# Design review: a minibinder against a SET domain-containing protein

The target is a SET domain-containing protein, possibly a single domain of it: MSNFIVKKKSSIHGIGIFTEQYIKKNAVFYEVPTDVISNVSKPNWAHIGKNMWVSDEKILNYINHSCDSNSRLDISDLPKLIAKRFIKSGEEITVDYNDTEKNGKKVPCNCKTKNCRKHFLRII

Starting minibinder: SSDLLQIIAQYEPSPEARREAEAELAKLSPSEQAAFLRVVKEIDASESKEFFRNMGANIRRFRERRRQ

Folding the sequences together gives this model.
């Protein structure tokens, strides 16, 4: 289990998810529970493919967007978080919402990364 | 570097292996430690079990190659 990822105040938006350990490049470090699923999009629910949306109030609902994310949500099978690079202890875990929320609405981005696109896609 | 010490603590379960890795790390200059950290960051999760199990040997090997 992924006991080392925790909720904390985010400099990006609201509450974010942070790691308390180093995470290896390409590690699967969180398997998203799929016991709360809908076939209709809902605010703050994550798209996991095949017209399915998941709510995970422990971790996934608090993963913030970054245009230069350190992680990705893999939805090719059961949904999981995968490190795109070695992630340092103390870093905020981020994903690029545009990878999976392709039918979302365009909202302003405050990820503050060098090549920020200024907007990203999410269900509102 | 403090990152490498924390990585050793996280991945070296044996007290003996941890002490060996820390001793080898202490033999690296700060610039060598930064270079070794870059190597560590590129190790893929699929290959990481063997790499991190032998951190002391990997640090020693890295030092020997760079100084030859």

All structures and binding effects described here are predicted by computation, and none has been measured in a laboratory.

## 1. I43S + F52Y

Binder Ile43, in a loop, only grazes target Lys25, while binder Phe52 in helix 4 rests against target Lys24. The variant makes the first small and polar and adds a hydroxyl to the second.

It ranks worse than the starting design, which remains the baseline. The variant cannot be placed reliably on the target, so its contacts are unknown and the two effects cannot be separated.

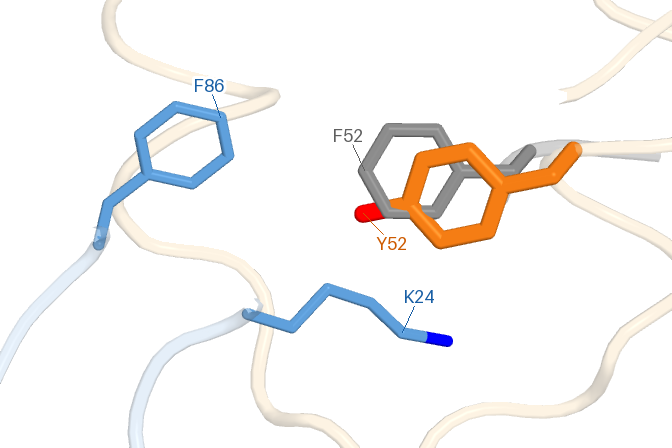
F52Y near target Lys24 and Phe86, with the old side chain in gray, the new one in orange and target residues in blue. Dashes in these pictures mark polar contacts in a single prediction; a bond that most other predictions lack is treated as absent in the text.

## 2. F52Y

Here the only change is the hydroxyl on binder Phe52, the ring that lies against target Lys24.

Predicted affinity decreases, and the baseline stays. With no dependable model of the complex, the cause is unclear, but in this background the tyrosine is unfavorable even without I43S.

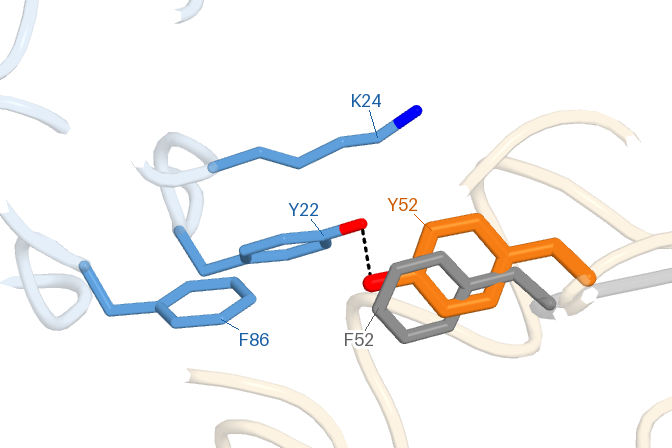
F52Y with target Tyr22, Lys24 and Phe86.

## 3. Q6A + M55F

Binder Gln6 in helix 1 leans on target Tyr22 and hydrogen bonds to it. Binder Met55 in helix 4 has no lasting contact with the target.

The variant ranks about level with the baseline and is not adopted. Ala6 still touches Tyr22 but loses the hydrogen bond, and Phe55 finds no regular partner. That bond probably contributes little, unless Phe55 offsets its loss.

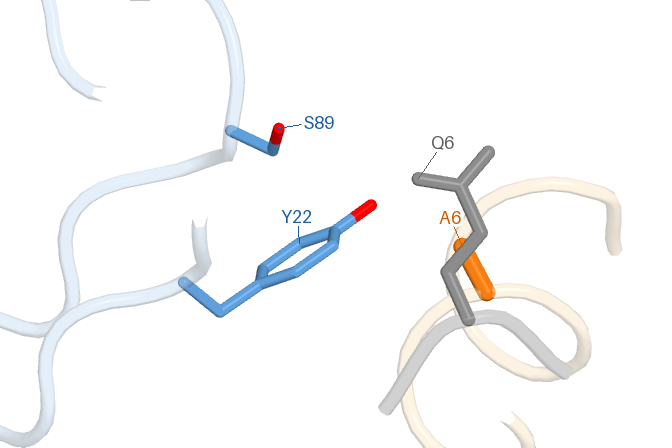
Q6A beside target Tyr22 and Ser89.

## 4. D3W

Binder Asp3, early in helix 1, touches and hydrogen bonds to target Tyr22 and forms a salt bridge with target Lys88. Tryptophan replaces this short acid with a large, neutral ring system.

The substitution is predicted to destabilize the complex and is dropped. No clear binding mode emerges. Tryptophan cannot pair with the lysine's charge, which is a plausible cause, and its bulk may add to the cost.

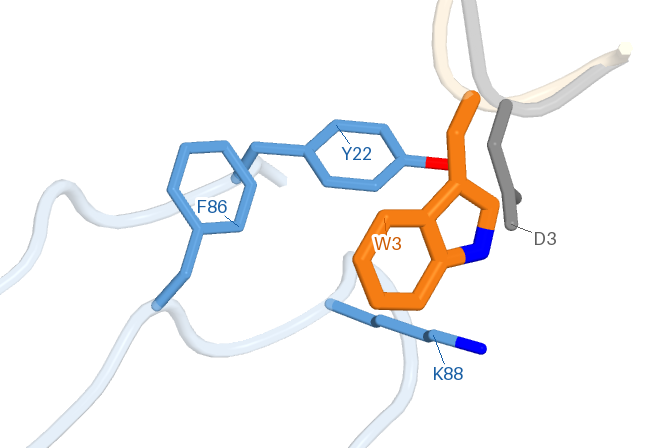
D3W laid onto the earlier design's pose, with target Tyr22, Phe86 and Lys88.

## 5. D3E + Q10N

Binder Asp3, the partner of target Tyr22 and Lys88, grows by one carbon. Binder Gln10 shrinks by one; from helix 1 it lies against target Gln21 and Tyr22 and hydrogen bonds to the Tyr22 backbone.

This pair scores below the baseline and is set aside. Its position on the target is uncertain. Both substitutions preserve the functional group, so side-chain reach may matter at one or both sites.

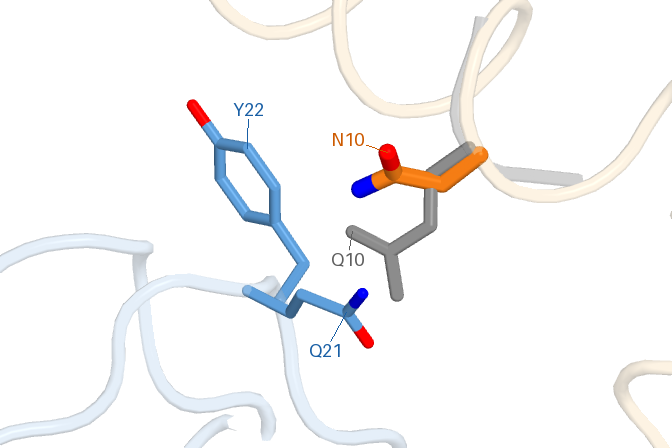
Q10N overlaid on the earlier design's pose, next to target Gln21 and Tyr22.

## 6. Q6L + E42Y

Leucine replaces binder Gln6, which hydrogen bonds to target Tyr22. Tyrosine replaces binder Glu42 in helix 3, which forms a salt bridge with target Lys25.

Computed binding goes down, leaving the baseline unchanged. The new contacts cannot be read with confidence. Since variant 3 tolerates losing the Gln6 hydrogen bond, the missing acid at 42 is the likelier cause, although it is not isolated.

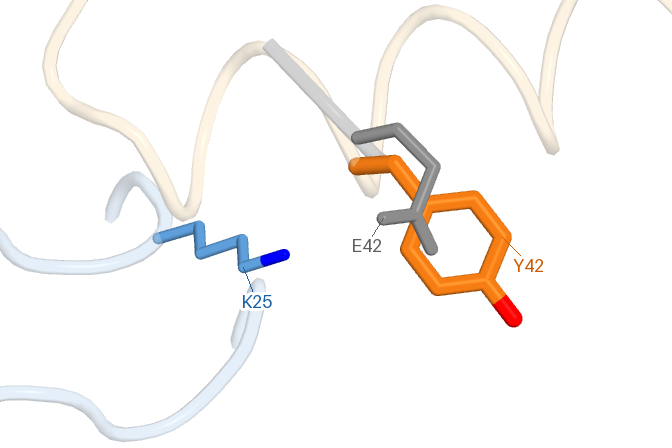
E42Y superimposed on the earlier design's pose, with target Lys25.

## 7. K41E + A45D

Binder Lys41 in helix 3 lies on target Phe86, with its positive charge near that of target Lys88. Binder Ala45 in helix 4 touches target Ala27 and shares a backbone hydrogen bond with target Lys25. Both become acids.

Predicted affinity increases, and this variant becomes the baseline. Glu41 keeps the Phe86 contact. Asp45 retains the alanine's interactions and also meets target Lys24, forming a salt bridge. Removing a repulsion and adding an attraction would both suit this lysine-rich surface, so neither substitution can take sole credit.

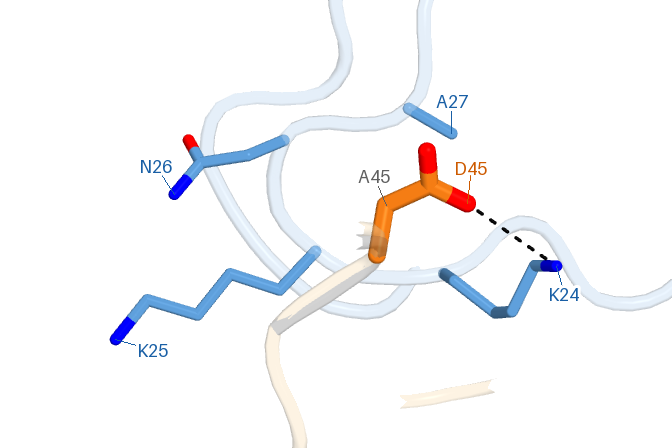
A45D among target Lys24, Lys25, Asn26 and Ala27.

## 8. Q6T + E41I

In the current baseline, binder Gln6 touches target Tyr22 and binder Glu41 touches target Phe86. Each is exchanged for a side chain that branches close to the backbone.

The variant ranks worse and is not kept. Thr6 and Ile41 still meet the same rings, so the contacts do not explain the result. Possible costs are the loss of negative charge near target Lys88 and threonine's weak preference for helices.

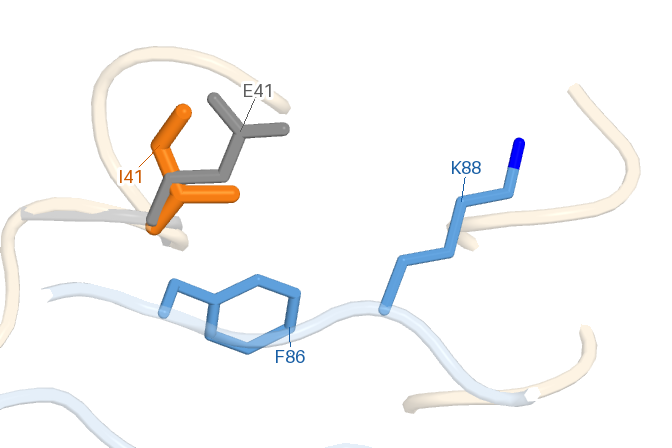
E41I near target Phe86 and Lys88.

## 9. Y11R

Binder Tyr11 in helix 1 hydrogen bonds to the backbone of target Tyr22 and sits against target Lys24. Arginine trades its ring for a flexible, positively charged chain.

Computed binding goes down, so Tyr11 stays. The model settles on no trustworthy arrangement. A positive charge beside Lys24 is probably unfavorable, and the ring may also be needed as a surface for the lysine's carbon chain.

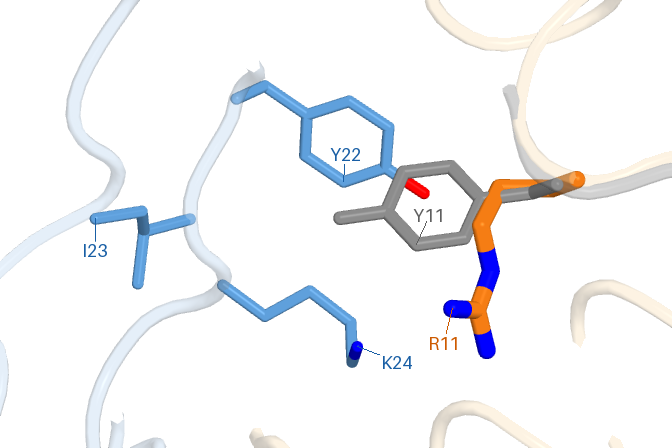
Y11R with target Tyr22, Ile23 and Lys24.

## 10. E41R + E42R + S48I

Arginines replace binder Glu41, which rests on target Phe86, and binder Glu42, which pairs with target Lys25. Isoleucine replaces binder Ser48 in helix 4, which touches and hydrogen bonds to target Lys24.

The variant scores far below the baseline and is discarded. It has no well-defined bound structure. Reversing two charges opposite the target's lysines probably creates repulsion, and isoleucine cannot make the serine's hydrogen bond. Their separate shares are unknown.

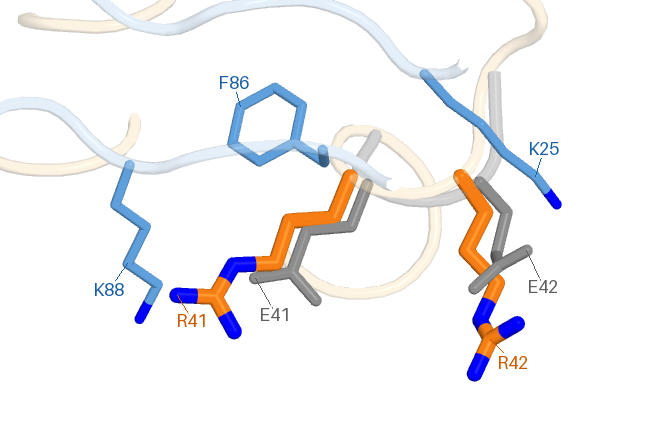
E41R + E42R laid onto the earlier design's pose, with target Lys25, Phe86 and Lys88.

## 11. F52Y

Binder Phe52, still against target Lys24, again receives a hydroxyl, now in a binder carrying Glu41 and Asp45.

The substitution is predicted to stabilize the complex and joins the baseline. Tyr52 touches target Tyr22 as well as Lys24, and the contacts of helix 1 shift. Binder Asp3 gives up its Tyr22 hydrogen bond and Lys88 salt bridge for hydrogen bonds to target Ser89. Binder Gln10 gains a hydrogen bond to the Tyr22 side chain, and binder Ile7 leaves target Phe86.

The same substitution ranks worse in variant 2. One reading is that the added acids hold the binder in a position where tyrosine becomes useful.

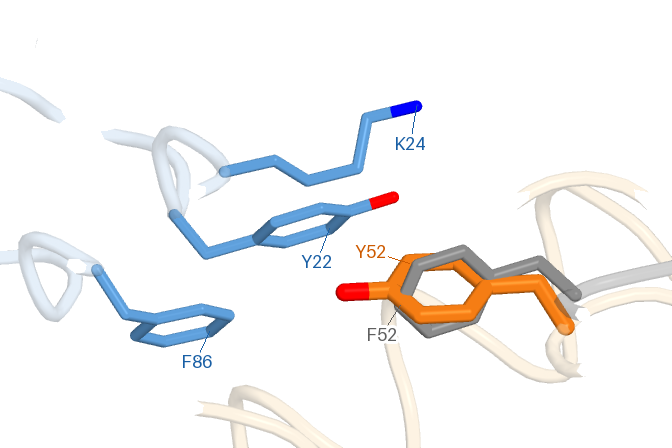
F52Y alongside target Tyr22, Lys24 and Phe86.

## 12. V40L + E42Y + Y52Q

Binder Val40 in helix 3 just brushes target Phe86, binder Glu42 pairs with target Lys25, and binder Tyr52 lies against target Tyr22 and Lys24. The variant enlarges the first, neutralizes the second and removes the third's ring.

Predicted affinity decreases sharply, and the baseline stands. The bound geometry is unresolved. E42Y also appears in variant 6, which casts suspicion on the lost salt bridge, but either companion could contribute.

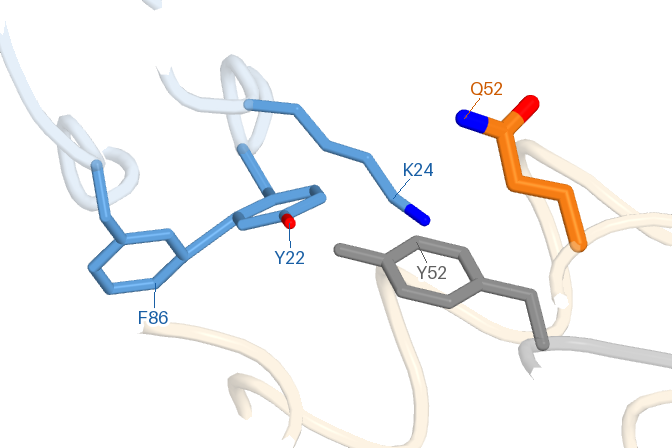
Y52Q near target Tyr22, Lys24 and Phe86.

## 13. Y11F + E41D + E42D

Binder Tyr11, now hydrogen bonded to target Lys24, loses its hydroxyl. Two binder acids are shortened: Glu41, which touches target Phe86 and in this baseline pairs with target Lys88, and Glu42, which pairs with target Lys25.

This combination ranks far worse and is not carried forward. No reliable placement is found. Net charge is unchanged, so charge alone is insufficient. The aspartates may fall short of the lysines or weaken helix 3, though the effect of Y11F is not separated here.

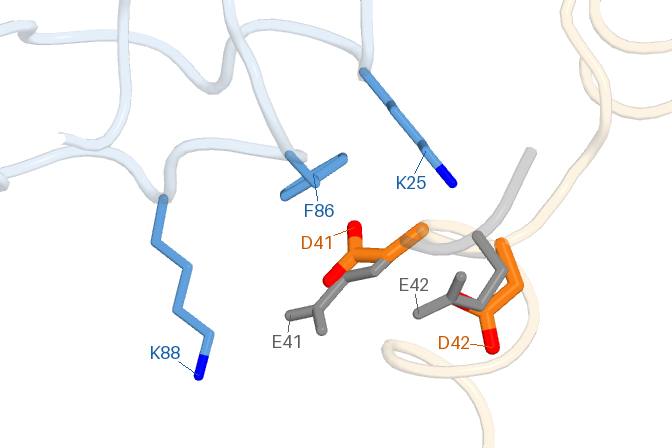
E41D + E42D overlaid on the earlier design's pose, with target Lys25, Phe86 and Lys88.

## 14. D3W + Q10P + D45Y

Binder Asp3 touches target Tyr22 and Lys88 and hydrogen bonds to target Ser89, while binder Gln10 hydrogen bonds to Tyr22. Binder Asp45 pairs with target Lys24, touches Ala27 and makes a backbone hydrogen bond with Lys25.

Replacing all three is predicted to destabilize the complex greatly, and none of the changes is kept. The new contacts are undetermined. Two acids give way to bulky rings, and proline, lacking a backbone amide hydrogen, may disrupt helix 1. Any of these could account for the result.

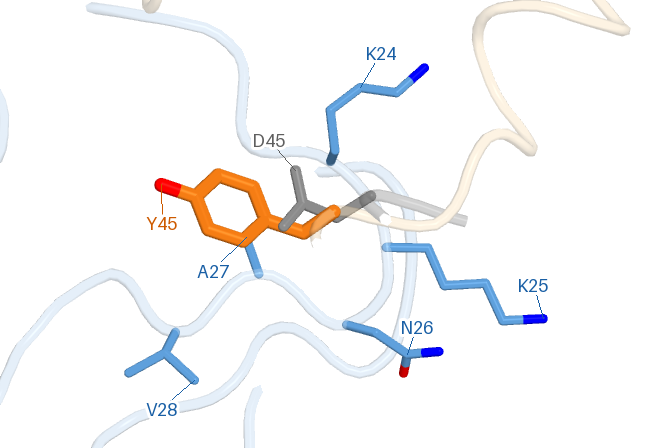
D45Y with target Lys24, Lys25, Asn26, Ala27 and Val28.

## 15. E41L + D44I + D45A

Three binder acids become nonpolar. Glu41 meets target Phe86 and Lys88, the loop residue Asp44 touches and hydrogen bonds to target Asn26, and Asp45 forms its salt bridge with target Lys24.

Computed binding goes down steeply, and the baseline is retained. The variant has no convincing position on the target. As in variant 10, the likely lesson is that this stretch needs negative charge, although the importance of each acid remains open.

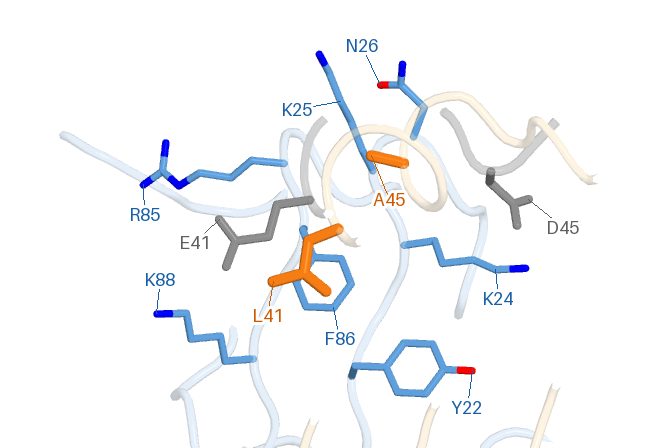
E41L + D45A laid onto the earlier design's pose, with target residues including Lys24, Lys25, Phe86 and Lys88.

## 16. Q6E

Binder Gln6 rests against target Tyr22. Glutamate keeps nearly the same shape and adds a negative charge.

The variant scores far below the baseline, so Gln6 remains. Glu6 keeps the Tyr22 contact and adds a hydrogen bond to it. Binder Asp3 recovers its Tyr22 hydrogen bond and its salt bridge with target Lys88, but loses close packing against both and its bond to the backbone of target Ser89. Binder Ile7 returns to target Phe86.

These exchanges do not explain so large a drop. Repulsion from Asp3, one helical turn away, or the cost of partly burying a charge may be responsible.

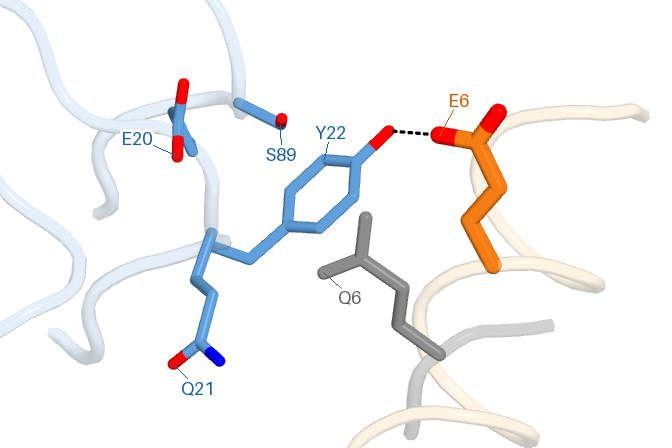
Q6E beside target Glu20, Gln21, Tyr22 and Ser89.

## 17. Y11F + E12A + R66L

Binder Tyr11, hydrogen bonded to target Lys24, loses its hydroxyl. Binder Glu12, in a loop, and Arg66, in helix 4, become nonpolar; neither has a persistent target contact.

Predicted affinity increases greatly, and all three substitutions enter the baseline. Phe11 lies against target Tyr22 and Lys24, while Ala12 and Leu66 find no steady partners. Binder Asp3 exchanges its bonds to target Ser89 and its packing against Lys88 for the Tyr22 hydrogen bond and Lys88 salt bridge. Binder Ile7 regains target Phe86.

A fully nonpolar ring may fit better here, but indirect effects from the other two substitutions cannot be excluded. The result also points to the shortened acids as the likelier problem in variant 13.

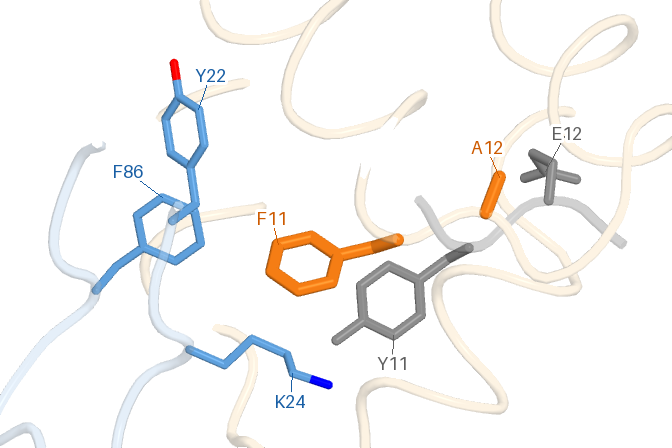
Y11F + E12A with the old binder laid onto the new pose, near target Tyr22, Lys24 and Phe86.

## 18. M55L + F62T

Binder Met55 and Phe62 both sit in helix 4, and neither consistently touches the target. One becomes a different aliphatic residue, the other small and polar.

The variant ranks better and becomes the baseline. Leu55 and Thr62 also stay out of regular contact. Binder Asp3 gains packing against target Lys88, while binder Asp45 loses its salt bridge with target Lys24. The contacts offer no clear explanation; a change in how the binder's own helices fit together is one possibility.

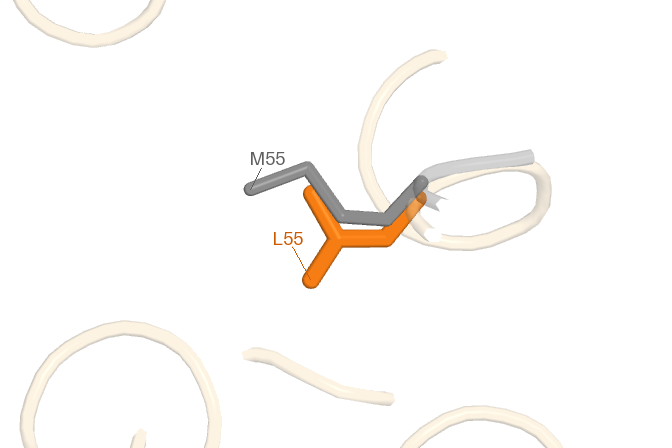
M55L, with no target residue close enough to be drawn.

## The final design

The best design overall is variant 18: SSDLLQIIAQFAPSPEARREAEAELAKLSPSEQAAFLRVVEEIDDSESKEFYRNLGANIRRTRERLRQ

It carries Y11F + E12A + K41E + A45D + F52Y + M55L + F62T + R66L, ranks far better than the starting design and has a confidently predicted interface.

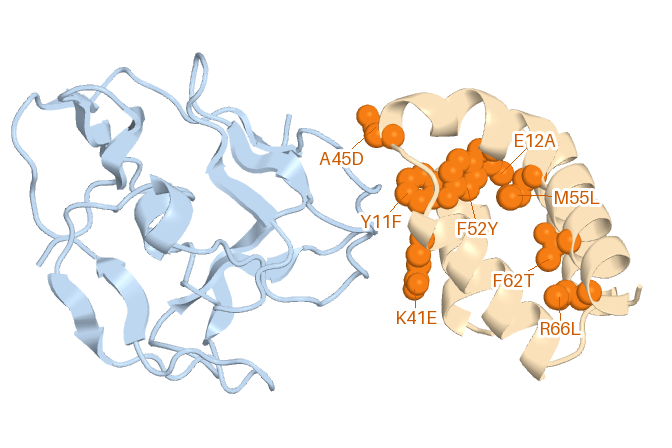
The whole final complex, with the target in pale blue, the binder in pale orange and side chains that differ from the start as orange spheres.

## What this target wants from a binder

The modelled site consists of target loops that combine the rings of Tyr22 and Phe86 with the positive charges of Lys24, Lys25 and Lys88.

Against the rings, the predictions favor nonpolar packing with polar groups alongside. Binder Ile7 and Phe11 reach both rings, and binder Val40 and Glu41 rest on Phe86. Binder Asp3 links Tyr22 and Lys88, Gln10 bonds to the Tyr22 backbone, and a neutral Gln6 touches the same residue. Tyrosine at binder position 52 helps only in the more acidic background and has no steady contact in the final model, so its value depends on context.

Toward the lysines, the predictions favor an acidic binder stretch, with glutamates at 41 and 42 and aspartates at 44 and 45. Glu42 pairs with target Lys25, Asp44 bonds to target Asn26, and Asp45 touches target Lys24 and Ala27 while bonding backbone to backbone with Lys25. Binder Ser48 offers a hydroxyl to Lys24. The salt bridges from 41 and 45 come and go, and these positions change only in combinations, so the evidence supports the acids as a group.

The predictions disfavor arginine at binder position 11, tryptophan at 3 and glutamate at 6, each tested alone. They also disfavor combinations that reverse, remove or shorten the acids at 41 and 42. Negative charge appears useful where it faces a target lysine from a side chain of suitable length.